# Binder mutations against Glyoxalase-like domain-containing protein

Target, Glyoxalase-like domain-containing protein: MLHHISIGVRDLALASEFYDAALGALGFRRVFEDDTATGYGLEEDKDLLCLKLRPDATPPGAGFHLAFAAPTRAAVDAFHAEALRVGGKDNGAPGLREDYGDHYYAAFLVDPDGHHIEAVINRPLA

Starting minibinder: DDPEAGVEIHISPKNLKETGRSVSAVVVDGIATVTFSDANGNPFISASFDIAEPDFWRLYERVMRAMAAQ

All structures and binding effects described here come from computation, not measurement.

## The strands that pair with the target

The first mutant changes the binder by Phe44Leu and ranks far lower than the starting design. In the binder's fourth strand, Phe44 rests against target Leu48 and makes a backbone hydrogen bond with target Ala69. The mutant has no reliably modelled complex, so contacts cannot explain the drop.

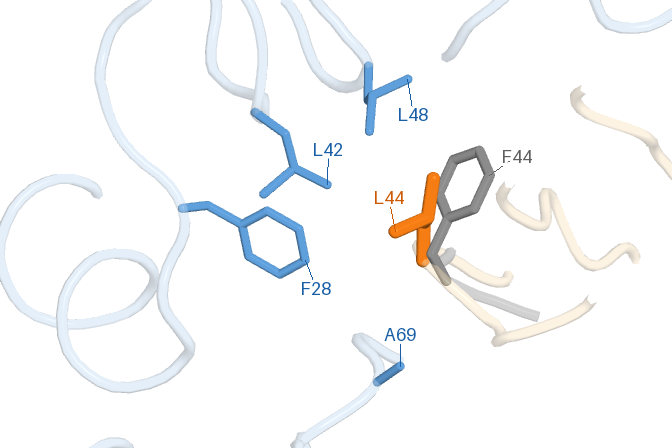
Phe44Leu, with the old side chain in gray, the new one in orange, and target Phe28, Leu42, Leu48 and Ala69 in blue. Only one of the repeated predictions is pictured each time, with dashes for its possible hydrogen bonds; the discussion ignores those that don't recur across predictions.

Combining Phe44Leu with Ile45Phe is computed to be strongly unfavorable. Binder Ile45 normally sits among the hydrophobic target residues Ile5, Leu49 and Phe68. A ring might crowd them, but the binding mode is again uncertain, and Phe44Leu alone could account for the loss.

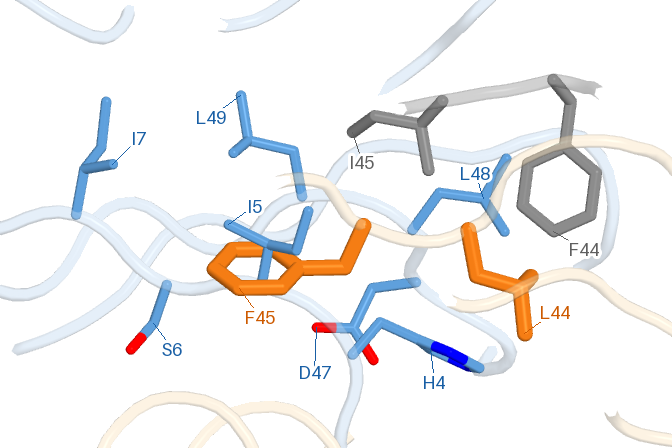
Phe44Leu and Ile45Phe, superimposed on the earlier pose, near target Ile5, Leu48 and Leu49.

Glu8Met is predicted to impair binding severely. In the binder's first strand, Glu8 pairs with the backbone of target Ser6 and forms salt bridges with target Lys52 and Arg54. Methionine has no charge to offer these basic residues, which may be why the mutant cannot be placed with confidence.

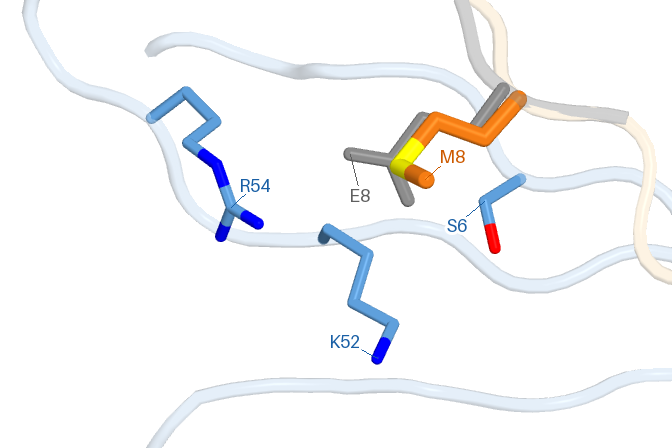
Glu8Met beside target Ser6, Lys52 and Arg54.

For His10Glu together with Phe44Leu, the predicted effect is strongly negative. Binder His10, just past the first strand, lies against target His3 and pairs with the backbone of target His4. No dependable complex emerges, and the effect of glutamate cannot be separated from that of Leu44.

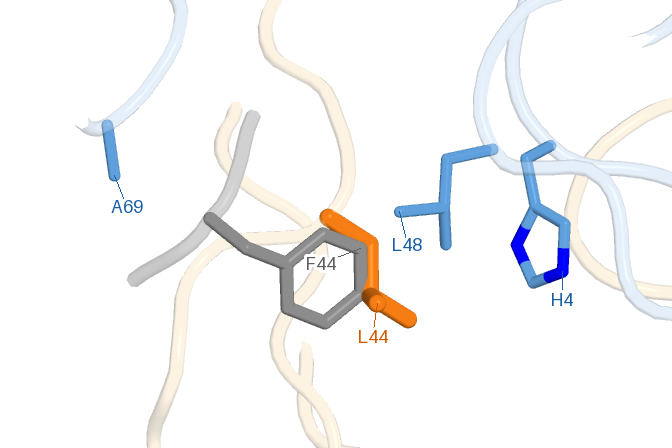
Phe44Leu in the double mutant, superimposed on the earlier pose, with target His4, Leu48 and Ala69.

## The loops and helix around the strands

Ser12Asp ranks higher than the start and becomes the working design. Neither side chain holds a steady target contact from this loop position, while binder Ile9 loses its packing against target Ile5, and binder Arg21 its packing against target His4. The contacts do not explain the gain.

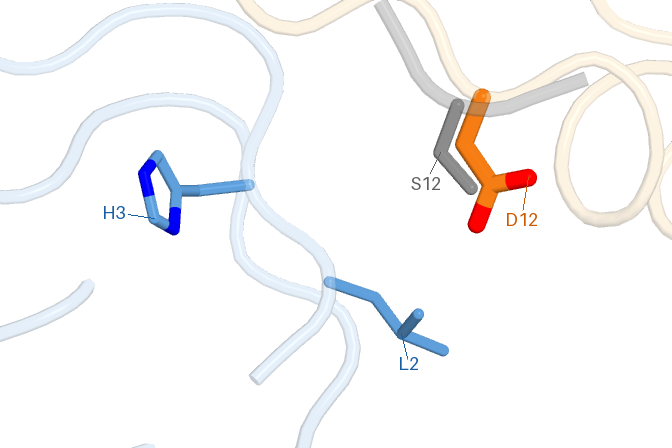
Ser12Asp near target Leu2 and His3.

On this background, Phe44Leu with Asp55Lys is computed to be favorable, and both are carried forward. Binder Leu44 keeps the contacts that phenylalanine made with target Leu48 and Ala69. In the binder's second helix, Lys55 donates a hydrogen bond to the backbone of target Pro60, where aspartate had no lasting contact. Binder Val7 and Arg21 gain packing against target Ile7 and Leu48, respectively, although binder Gly6 loses its backbone bond to target Gly8. Leucine's acceptability thus seems to depend on context, perhaps on Asp12, Lys55 or both.

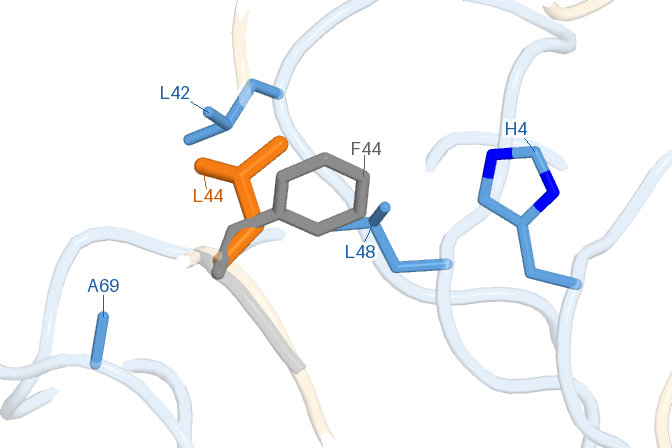
Phe44Leu with target His4, Leu42, Leu48 and Ala69.

The mutant carrying Gly6Tyr and Phe36Tyr ranks lower than the working design. Binder Tyr6, in a loop, restores the backbone bond to target Gly8 and lies against target Gly8, Arg54 and Ala57. In the binder's third strand, Tyr36 still meets target His4 and Ile5, but binder Val7 loses target Ile7. The cost could lie in losing glycine's flexibility or in burying a hydroxyl at position 36.

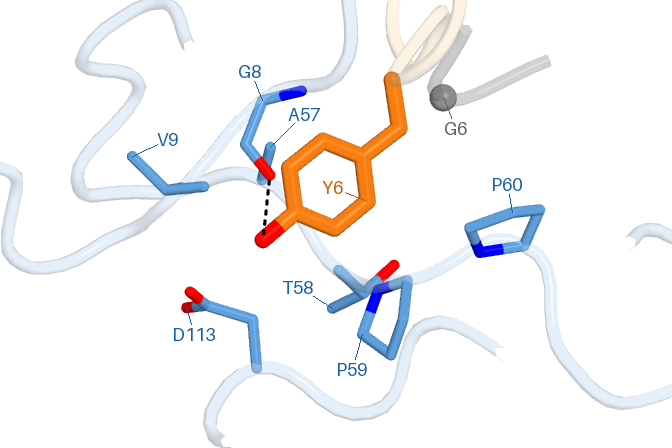
Gly6Tyr near target Gly8, Ala57, Thr58 and Pro60.

## The target's N-terminal segment

Asp12Tyr with Phe36Asn has a strongly negative predicted effect. Binder Tyr12 bonds to the backbone of target Met1, which aspartate only grazed, and leans on target His3 and His4. Binder Asn36 gives up the ring's packing against target His4 and Ile5 for contact with target Leu2 and hydrogen bonds to the backbone of target Leu2 and His3. These additions apparently cannot replace the aromatic contact.

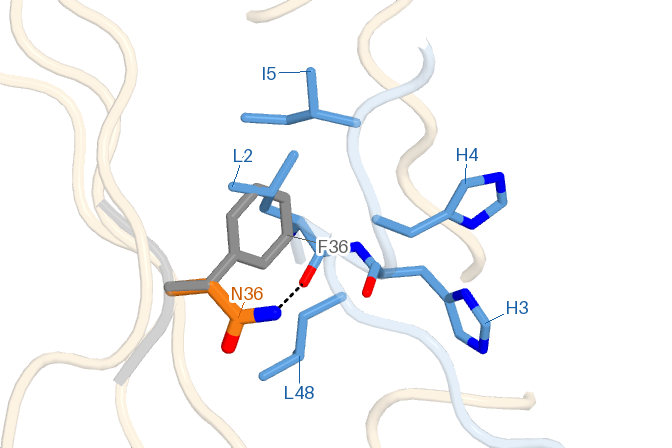
Phe36Asn in the double mutant, with target Leu2, His3, His4 and Ile5.

Phe36Asn alone is computed to be unfavorable, though less so. Binder Asn36 touches and hydrogen-bonds to target His3, again leaving target His4 and Ile5, and binder Val7 loses target Ile7 and Pro60. This suggests that position 36 needs a nonpolar ring, and that Asp12Tyr adds to the penalty in the double mutant.

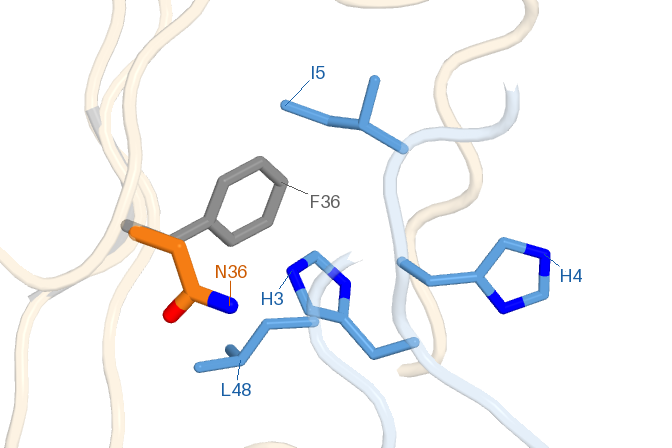
Phe36Asn with target His3, His4, Ile5 and Leu48.

## The edges of the interface

Together, Ala5Leu and Glu18Arg are predicted to improve binding, and both enter the working design. Binder Leu5 brushes target Thr58, Pro59 and Pro60, whereas alanine brushed only Pro60. In the binder's first helix, Arg18 trades glutamate's salt bridge with target Lys46 for a hydrogen bond to the backbone of target Asp45, a role suited to a long donor side chain. Elsewhere, binder Gly6 regains its bond to target Gly8, and binder Glu8 engages target Ser6 and Lys52, while binder Val7 loses target Ile7. Neither mutation can be credited alone.

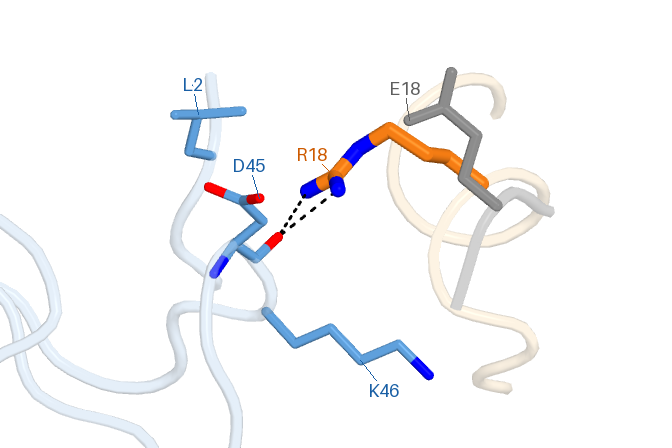
Glu18Arg near target Leu2, Asp45 and Lys46.

Ser46Phe is computed to be about neutral and is not kept. This fourth-strand position retains its backbone bond with target Ala67, and the ring adds packing against target Ala67 and Val120. The backbone pairing probably matters more here than the side chain.

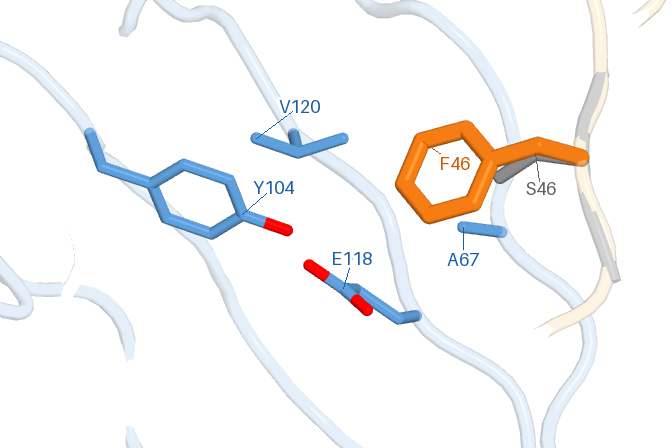
Ser46Phe with target Ala67, Tyr104, Glu118 and Val120.

Leu5Pro ranks lower. Proline keeps only a glancing contact with target Thr58, and binder Asn15 and Arg18 lose their hydrogen bonds to the backbone of target Leu2 and Asp45, respectively. Because position 5 makes so little contact, the penalty may come from proline constraining the loop ahead of the first strand.

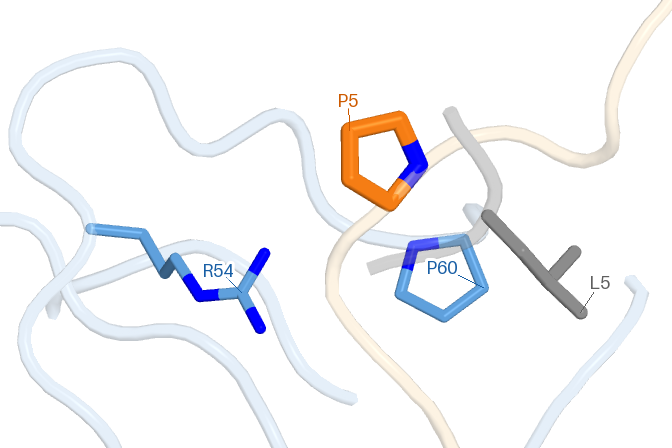
Leu5Pro near target Arg54 and Pro60.

## The surfaces around target Leu48 and Phe64

The predicted effect of Leu44Trp is large and negative. Tryptophan preserves the contacts with target Leu48 and Ala69 and also reaches target Leu42. However, binder His10 loses its packing against target Met1 and His3, and binder Asn15 its bond to target Leu2. The bulky indole seems to fit only by disturbing the neighboring interface.

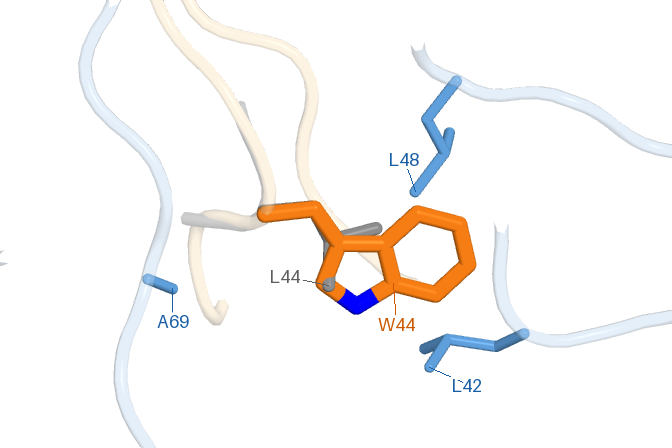
Leu44Trp beside target Leu42, Leu48 and Ala69.

Leu16Arg with Phe56Gly is predicted to impair binding greatly. Position 16, in the binder's first helix, has minimal target contact with either side chain. By contrast, Phe56 in the binder's second helix covers target Pro60, Gly63 and Phe64, while glycine merely skims target Ala62. Loss of the ring is the likelier cause, and glycine may also loosen the helix, but neither mutation is tested alone.

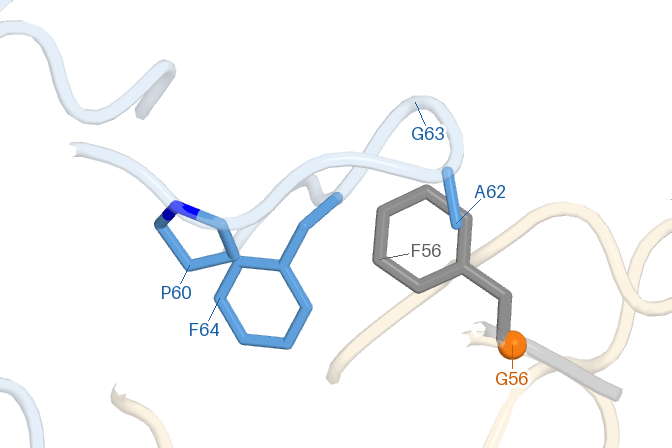
Phe56Gly with target Pro60, Ala62, Gly63 and Phe64.

Arg18Gly combined with Arg21Asp is computed to be unfavorable. Binder Gly18 loses the bond to target Asp45. From its loop, binder Arg21 lies along target His4, Lys46 and Leu48, hydrogen-bonding to target His4 and the backbone of target Lys46 and Asp47. Aspartate replaces this network with a salt bridge to target Lys46, suggesting that long hydrogen-bond donors suit this region better than a simple charge match.

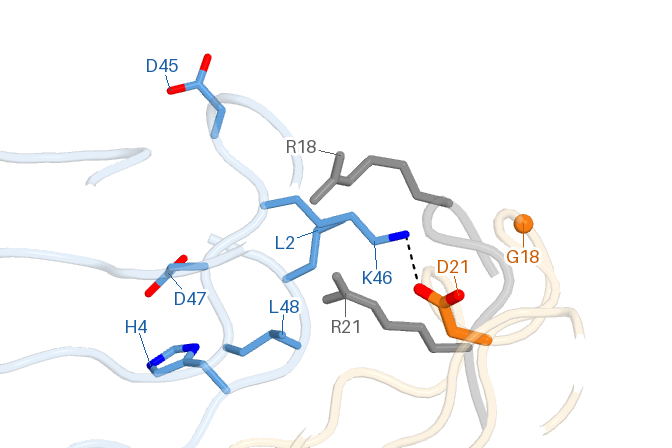
Arg18Gly and Arg21Asp near target His4, Asp45, Lys46, Asp47 and Leu48.

With Val7Trp and Phe56Tyr, the mutant ranks far lower. Binder Trp7, in the first strand, keeps valine's contacts with target Pro60 and Phe64 and adds target Ile7. Binder Tyr56 retains target Gly63 and Phe64 but loses Pro60, and binder Leu59 leaves target Phe64. The two enlarged side chains may overcrowd the patch they share.

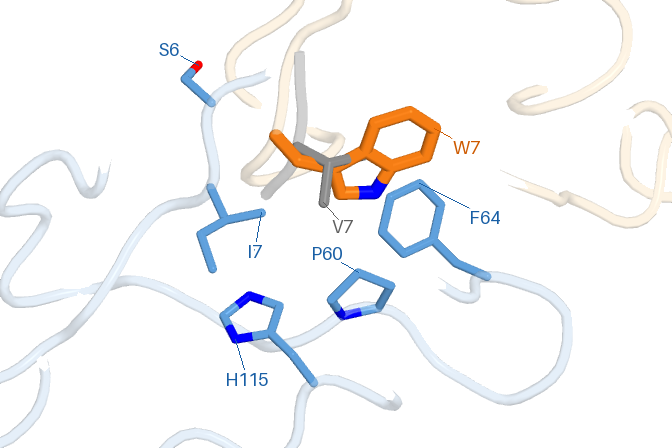
Val7Trp with target Ile7, Pro60 and Phe64.

## The interface as a whole

The best design carries Ala5Leu, Ser12Asp, Glu18Arg, Phe44Leu and Asp55Lys. It ranks far higher than the start, and its interface is predicted with confidence.

Final sequence: DDPELGVEIHIDPKNLKRTGRSVSAVVVDGIATVTFSDANGNPLISASFDIAEPKFWRLYERVMRAMAAQ

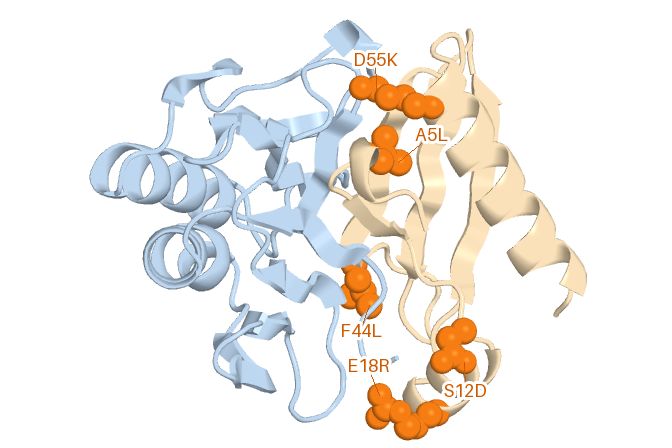
The final complex, with the target in pale blue, the binder in pale orange and the side chains that differ from the start as orange spheres.

The predictions favor a binder that pairs with two stretches of target backbone. Binder Gly6, Glu8 and His10 bond to target Gly8, Ser6 and His4, while binder Leu44, Ser46, Ser48 and Asp50 bond to target Ala69, Ala67, His65 and Gly63.

Around this framework, they favor nonpolar side chains of fitting size: binder Phe36 against target His4 and Ile5, binder Ile45 among target Ile5, Leu48, Leu49 and Phe68, and binder Val7, Ala47, Phe49, Phe56 and Leu59 around target Phe64. The preferred polar contacts come from glutamate at binder position 8, facing target Lys52, and arginines at 18 and 21, reaching the backbone of target Asp45 to Asp47. Position 46 accepts serine or phenylalanine, whereas leucine at 44 ranks well only in designs that also carry Asp12 and Lys55.

The predictions argue against Met8, Asn36, Pro5 and Trp44 in the binder and, with less certainty because the mutations come in pairs, against stripping or enlarging the side chains around target Phe64. Extra contact from a bulkier residue is no assurance of better predicted binding, especially when existing contacts are lost.